The target was a DUF952 domain-containing protein from Acetobacteraceae: MSQSLCHVATEADWSAAQAGEVYAPAALARDGFLHCCTEAQLGFVLARHFTGATGLLVLRFDPDRVGAAIEWVRSEPDQDPFPHLFGPLPTAAIVSATPA

The starting binder was a nanobody, numbered here sequentially along its chain: QVQLQESGGGLVQAGGSLRVSCAASGRTSSISVYAWFRQAPGKEREFLAAMPTYLEDKYGDSVRGRFTISRDYAKNSVDLQLDGLRPEDTAVYYCAALRYYRNVDDESNYDYWGQGTQVTVSS

This is the structural model for those sequences.
């Protein structure tokens, strides 16, 4: 069984996704992919990129249930790679949405 | 260490367009936000746009709808497209980078700054 991956979302984008059954925030169009992480990487992501931000949820999803490609990208040679999801995230693939 | 270098400034007629670019080098994985500011002579530095890695772009009120921040992953640059330029847009344009996310429109939060690129808009 594959492990869930994480994506940090705003409450507004999550609400919009539930109305449309697909999570596709503006950042997807901007970047061409969604920034994701493993559970082990989540603490680092929240501390670096989201300190002081409010109204955030962690979406945990099953990578086997997304239609789009996941590429594991290493930004620095000495870092573990991070997963990038190259398309929208179906709400059917999301297994939990919990406060960050 | 992160180094930022702006380019693309110059002289343009009112109503024209210009693209300024910010090349980032060094440990760029440490950067959470890239931003553009400008400073006209005798004025305080003004927030233009920010592009947080994990959050939506933010624009200053005076430039909303005219300026567009974007990222070129192939060139590792953060660009600002300047459309509908006016003489009052004449300024030195600065790229800035912030390691840990916080209020993106507060210049005092930024860790790294480029040297700036001059944009001059003639009437």
């Amino acid at each position: 069984m594959s492990q869930s991956l994480c994506h940090v979302a705003t409450e507004a984008d999550w609400s919009a996704a539930q109305a449309g059954e697909v999570y596709a925030p503006a950042a997807l169009a901007r970047d061409g992919f969604l920034h994701c992480c493993t559970e082990a990487q989540l603490g680092f992501v929240l501390a670096r990129h989201f300190t002081g931000a409010t109204g955030l949820l962690v979406l945990r999803f099953d990578p086997d249930r997304v239609g789009a490609a996941i590429e594991w990208v290493r930004s620095e040679p000495d870092q573990d790679p991070f997963p990038h999801l190259f398309g929208p995230l179906p709400t059917a693939a999301i297994v939990s949405a919990t406060p960050a | 260490q992160v180094q930022l270098q702006e380019s693309g400034g110059g002289l343009v007629q009112a109503g024209g367009s210009l693209r300024v670019s910010c090349a980032a080098s060094g440990r760029t994985s440490s950067i959470s936000v890239y931003a553009w500011f400008r400073q006209a002579p005798g004025k305080e530095r003004e927030f233009l746009a920010a592009m947080p890695t994990y959050l939506e772009d933010k624009y200053g009120d005076s430039v909303r709808g005219r300026f567009t921040i974007s990222r070129d992953y192939a060139k590792n640059s953060v660009d600002l497209q300047l459309d509908g330029l006016r003489p009052e847009d004449t300024a030195v344009y600065y790229c800035a980078a912030l390691r840990y996310y916080r209020n993106v429109d507060d210049e005092s939060n930024y860790d790294y700054w480029g040297q700036g690129t001059q944009v001059t808009v003639s009437s």

The site had a basic, aromatic stretch at target Arg48, His49 and Phe50, with Arg30, Asp31 and His35 to one side and an acidic loop bearing Glu76 and Asp78 to the other. The nanobody's CDR1 reached the acidic loop and Arg48, CDR2 lay along Arg30, His35 and Phe50, and CDR3 met the Arg48 stretch. All structures and changes in binding were computed, and none was confirmed by measurement. Each mutant was made from, and compared with, the incumbent, the best design up to that point.

As far as predicted binding went, S30R+L98A was detrimental. Binder Ser30 in CDR1 had made a backbone hydrogen bond to target Arg48, while Leu98 in CDR3 had no lasting contact. The mutant could not be placed reliably. Repulsion between the arginines was plausible, but so was a loss of loop support from Leu98.

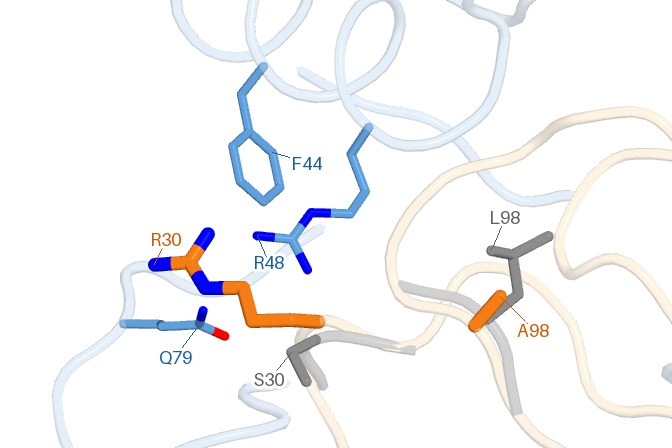
S30R+L98A laid onto the incumbent's pose near target Phe44, Arg48 and Gln79, with old side chains gray, new ones orange and target residues blue. Each close-up shows one of several predicted models, with close polar atoms joined by dashes; the discussion ignores those that don't recur across predictions.

The L98A+Y101G mutant was a weaker predicted binder than the incumbent. Binder Tyr101 had paired backbones with target Arg48 and rested against His49 and Phe50. No dependable pose emerged. Glycine removed the ring and probably loosened CDR3, though L98A again shared the possible blame.

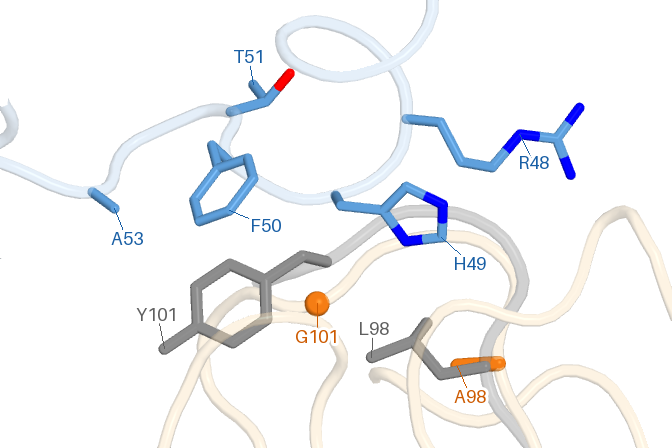
L98A+Y101G laid onto the incumbent's pose near target Arg48, His49 and Phe50.

In terms of modelled binding, S29R+T53R was a step backward. Binder Ser29 had hydrogen-bonded to target Glu76, and Thr53 in CDR2 had lain against His35 with its backbone bonded to Arg30. The mutant's position was uncertain. Arginine might have suited the acidic loop, but at 53 it brought bulk and positive charge toward target Arg30.

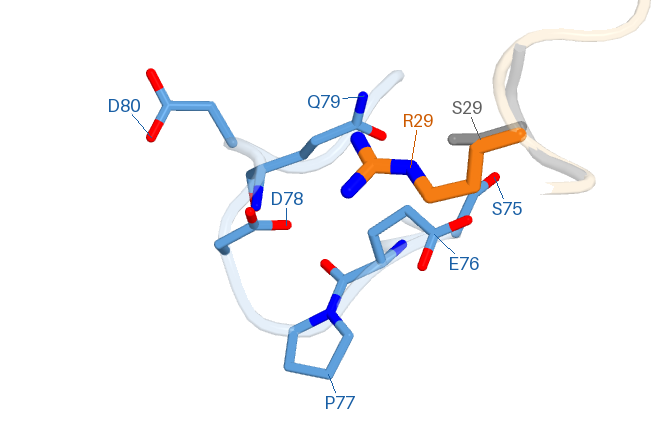
S29R laid onto the incumbent's pose near target Glu76, Asp78 and Gln79.

D57T+Y100W gave a predicted gain in affinity and became the incumbent. Binder Tyr100 had rested on target Arg48, and tryptophan covered Ala47 as well. Thr57 only grazed target Arg30, giving up the aspartate's salt bridge. An indole suits stacking against arginine and may have outweighed that loss, although the edits were not separated.

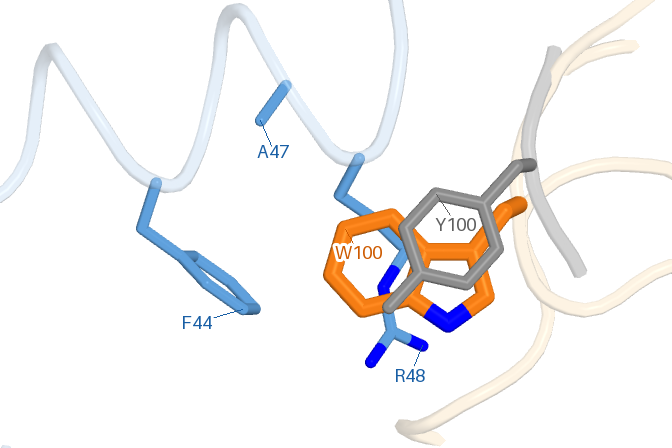
Y100W beside target Phe44, Ala47 and Arg48.

Introducing S30Y+S32L was predicted to lower binding sharply. Both binder serines had sat at target Arg48, Ser30 through a backbone hydrogen bond and Ser32 through packing. No convincing complex was found, perhaps because the larger side chains together crowded CDR1 against the target.

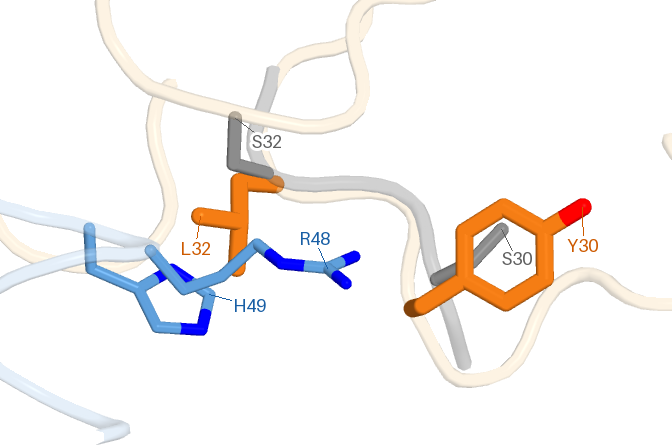
S30Y+S32L laid onto the incumbent's pose near target Arg48 and His49.

For predicted binding, T53I+Y54Q was beneficial, and both edits were kept. Binder Ile53 preserved the threonine's backbone bond to target Arg30 and its packing on His35 and His49. Gln54 still met His35, His49 and Phe50 but lost the tyrosine's reach to Val45. Elsewhere, binder Ser32 gained hydrogen bonds to Arg48 and His49, and Arg99 a backbone bond to Arg48, so the slimmer residue at 54 may have let the loops settle better.

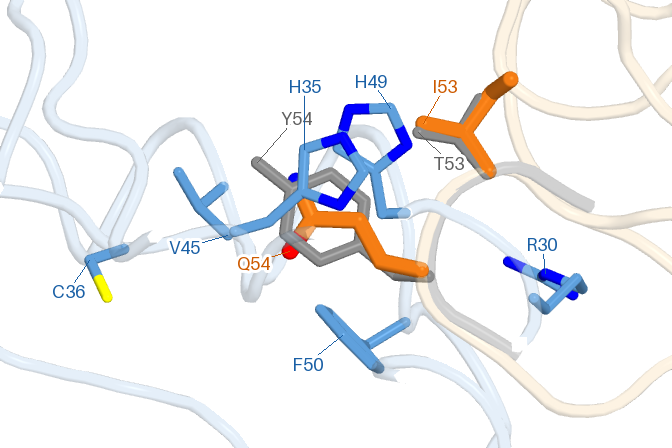
T53I+Y54Q among target Arg30, His35, Val45, His49 and Phe50.

The M51D+Q54R mutant was a far weaker predicted binder. Binder Met51 had leaned on target Arg30, and Gln54 on His35, His49 and Phe50. The model could not seat the mutant with confidence. Burying an arginine among those rings may have been costly, and aspartate offered less packing surface than methionine.

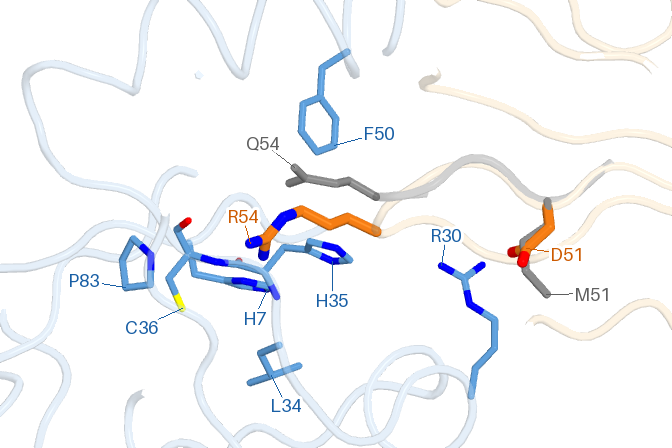
M51D+Q54R laid onto the incumbent's pose near target Arg30, His35 and Phe50.

In computed binding, R27N+I53L fell behind the incumbent. Binder Arg27 had formed salt bridges with target Glu76 and Asp78, whereas asparagine made no stable contact. Leu53 had backbone bonds to Arg30 and His35 but lost the isoleucine's packing on both histidines. Either loss could have mattered, and a new hydrogen bond from binder Gln54 to His49 did not compensate.

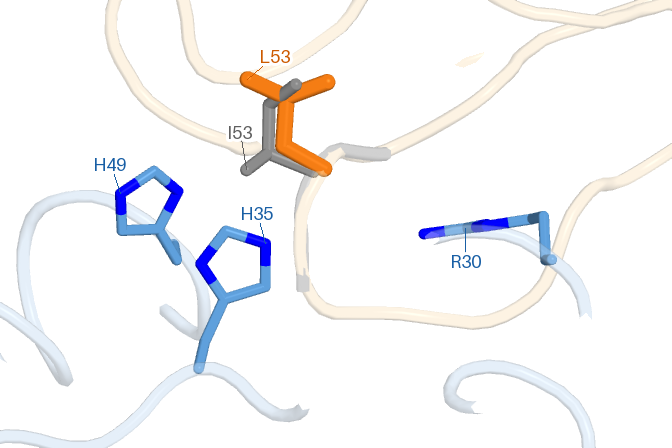
I53L beside target Arg30, His35 and His49.

S30K+T57G showed a large loss in predicted affinity. Binder Lys30 kept the backbone bond to target Arg48 but placed a positive charge beside it. Gly57 scarcely met target Arg30, to which the threonine had been hydrogen-bonded in the incumbent. Binder Ser32 and Arg99 also lost contacts with Arg48, and Ile53 with His49. Repulsion, a floppier CDR2 or both could have been responsible.

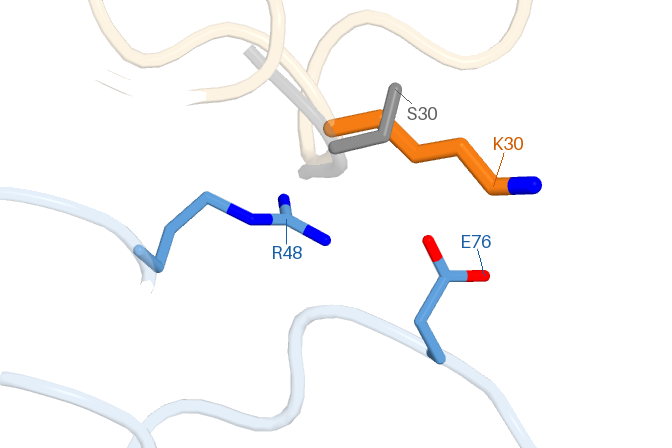
S30K beside target Arg48 and Glu76.

Introducing M51Y was predicted to raise binding, and it was carried forward. Binder Met51 had simply packed against target Arg30. Tyrosine did so too and added hydrogen bonds to Arg30 and Asp31, while binder Ser32 traded its hydrogen bonds for packing on His49. This edit came alone, and its advantage probably lay in offering both a ring and a hydroxyl to a charged pair.

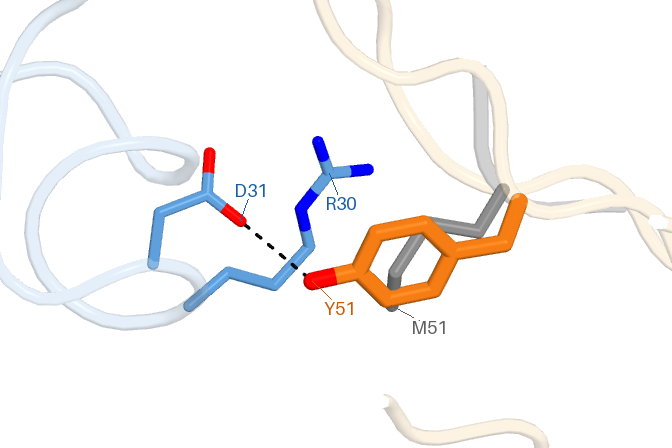
M51Y beside target Arg30 and Asp31.

As far as modelled binding went, L55F was severely detrimental. Binder Leu55 had sat against target Phe50 with its backbone bonded to Arg30. This single edit left no trustworthy pose, suggesting that the space accommodated a branched aliphatic side chain but not a larger, rigid ring.

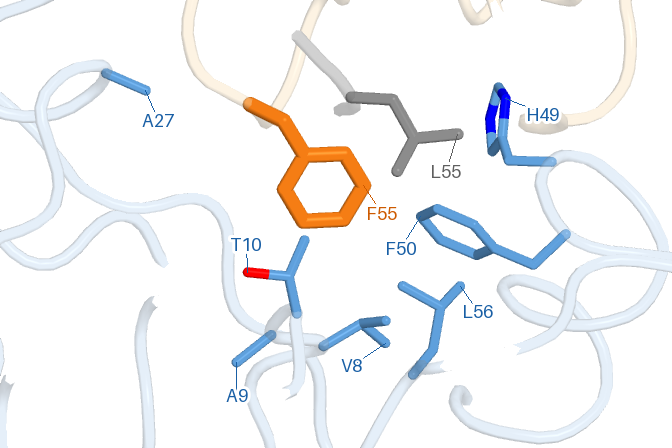
L55F laid onto the incumbent's pose near target Ala27, His49, Phe50 and Leu56.

The R27N+I31P mutant was about level with the incumbent in predicted binding and was not adopted. Binder Asn27 again forfeited the salt bridges to target Glu76 and Asp78, while Pro31, like the isoleucine, only brushed Arg48. Binder Ser32 switched from packing to hydrogen bonding with Arg48 and His49. Either the salt bridges were worth little, or proline's shaping of CDR1 offset their loss.

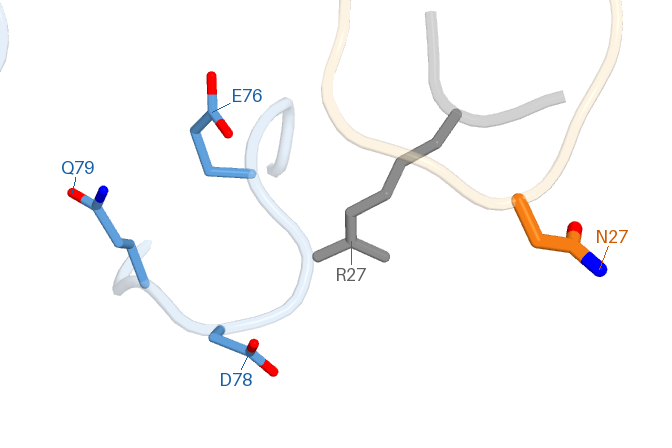
R27N near target Glu76, Asp78 and Gln79.

In terms of predicted binding, R27N+Y51H was a step backward. Binder Asn27 barely reached target Glu76, and Ser29 lost its hydrogen bond there. His51 still packed on target Arg30 but lacked the tyrosine's hydrogen bonds to Arg30 and Asp31. That fitted a role for the hydroxyl, though the weakened hold on the acidic loop may have contributed.

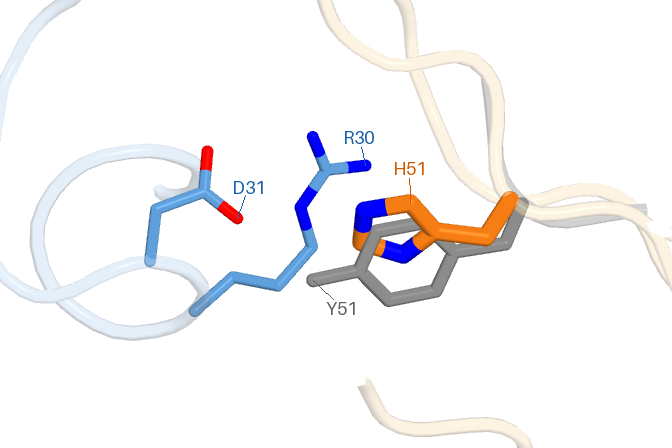
Y51H beside target Arg30 and Asp31.

S30P+S32E brought a steep fall in computed affinity. Binder Ser30 had supplied a backbone bond to target Arg48, and Ser32 had nestled against Arg48 and His49. The mutant had no reliable placement. Proline lacks an amide hydrogen and restricts the backbone, and glutamate may have been too large at 32 despite its complementary charge.

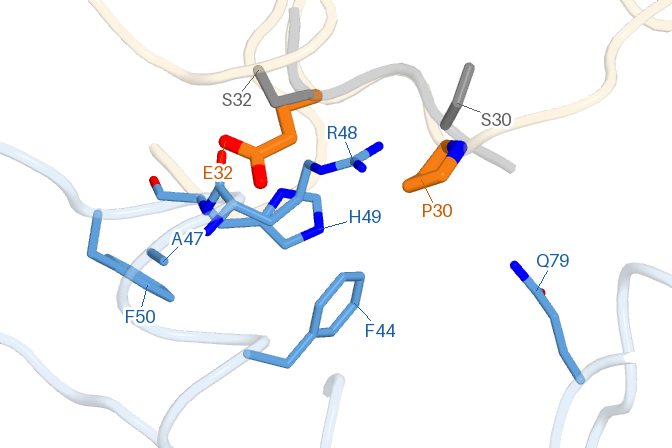
S30P+S32E laid onto the incumbent's pose near target Arg48, His49 and Phe50.

Introducing P52Y+L55N was expected to lower binding greatly. Binder Pro52 and Leu55 had both hydrogen-bonded to target Arg30 through their backbones, with the leucine also against Phe50. No clear binding mode remained. Removing proline may have reshaped CDR2, and asparagine was a poor chemical match for the phenyl ring.

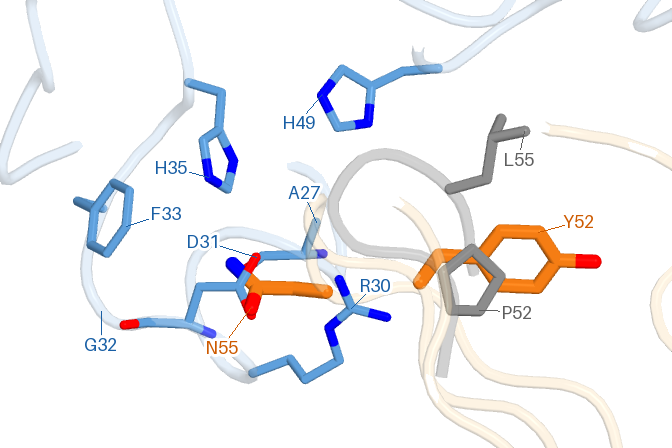
P52Y+L55N laid onto the incumbent's pose near target Arg30, Asp31, His35 and His49.

For computed binding, R27H+R99G was detrimental. Binder His27 had no persistent contact in place of the salt bridges to target Glu76 and Asp78. Gly99 made a backbone bond to Arg48, which the arginine had hardly touched in the incumbent. Lost charge pairing or a more flexible CDR3 presumably outweighed that gain.

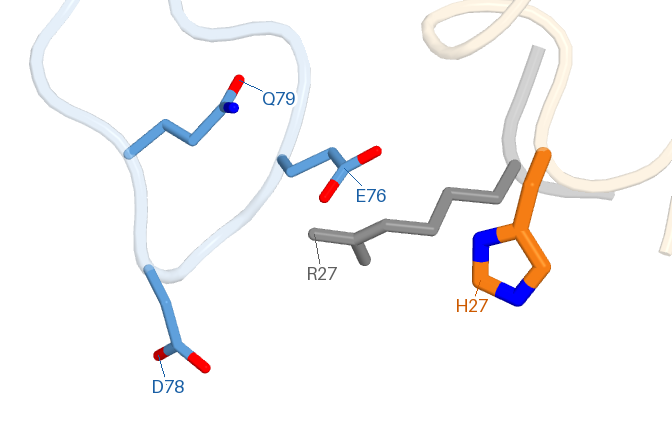
R27H near target Glu76, Asp78 and Gln79.

The P52I+L55P mutant was a much weaker predicted binder. It replaced the same binder residues that had held target Arg30 by their backbones, and again the pose was unresolved. Moving the proline probably altered the CDR2 turn and withdrew the leucine's packing from target Phe50.

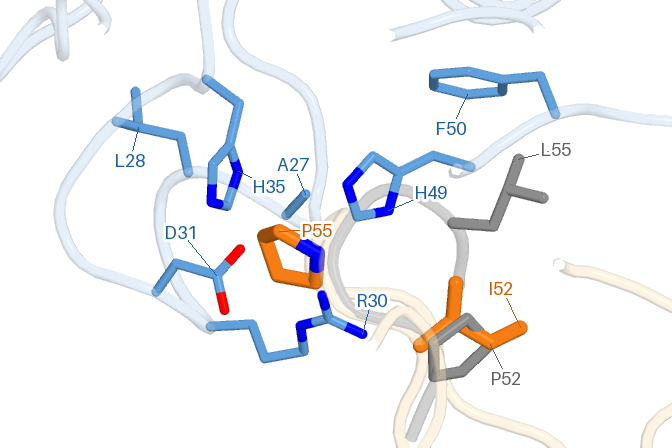
P52I+L55P laid onto the incumbent's pose near target Arg30, His35 and Phe50.

In terms of predicted binding, S30D+T57Q was an improvement and became the incumbent. Binder Asp30 retained the backbone bond to target Arg48 and added a salt bridge. Gln57 packed against target Arg30, which the threonine had by then only skimmed. A like-charge approach between binder Glu56 and target Asp13 also disappeared. Any of these could have helped.

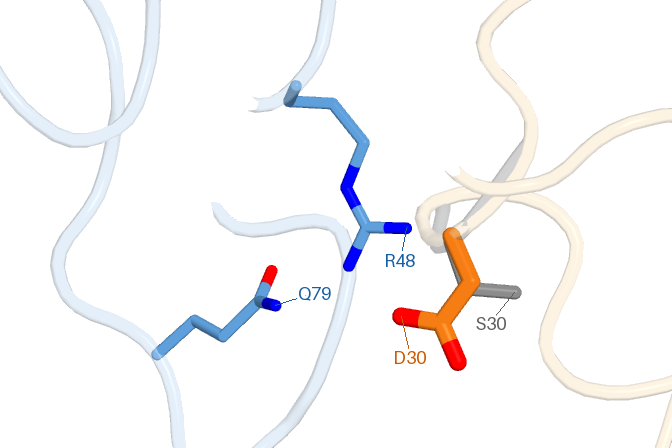
S30D beside target Arg48 and Gln79.

D30Y gave a loss in predicted affinity. Binder Tyr30 kept the backbone bond to target Arg48 and touched Glu76, but the salt bridge was gone, and binder Trp100 slipped off Phe44. As a lone edit, it showed that aspartate was preferred to tyrosine here, most likely for its charge.

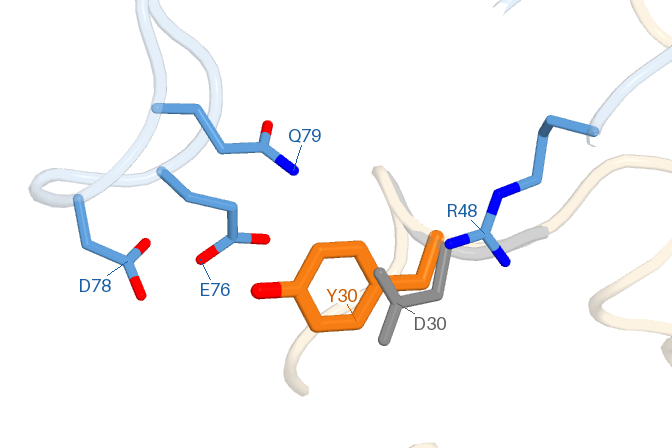
D30Y near target Arg48, Glu76 and Asp78.

The best design overall carried S30D+M51Y+T53I+Y54Q+D57Q+Y100W. It had a confidently modelled interface and was predicted to bind far better than the starting nanobody.

Its sequence was: QVQLQESGGGLVQAGGSLRVSCAASGRTSDISVYAWFRQAPGKEREFLAAYPIQLEQKYGDSVRGRFTISRDYAKNSVDLQLDGLRPEDTAVYYCAALRWYRNVDDESNYDYWGQGTQVTVSS

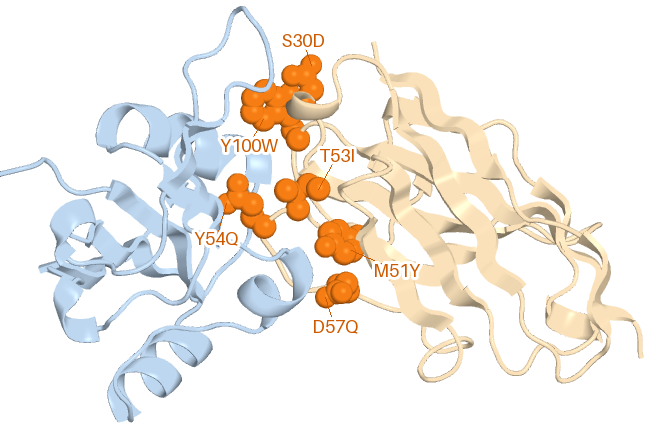
The whole final complex, with the target pale blue, the binder pale orange and side chains that differ from the start shown as orange spheres.

The predictions favored a binder built around the target's Arg48 and Arg30. At Arg48, they favored an acid at binder position 30, a small residue at 32, and aromatics at 100 and 101, with Trp100 extending over target Phe44 and Ala47 and Tyr101 over His49 and Phe50. At target Arg30, they favored a ring with a hydroxyl at binder position 51, also reaching target Asp31, along with the backbone bonds of Pro52, Ile53 and Leu55. Neutral glutamines served at binder positions 54 and 57, and leucine suited 55 beside target Phe50. Binder Arg27 and Ser29 held the acidic loop, although the need for Arg27 was less certain.

The things to avoid, by these predictions, were phenylalanine at binder position 55 and tyrosine in place of Asp30. On the weaker evidence of paired edits, they also included positive charge at binder positions 30, 53 or 54, bulk at 32, loss of Pro52, and glycine at 57, 99 or 101.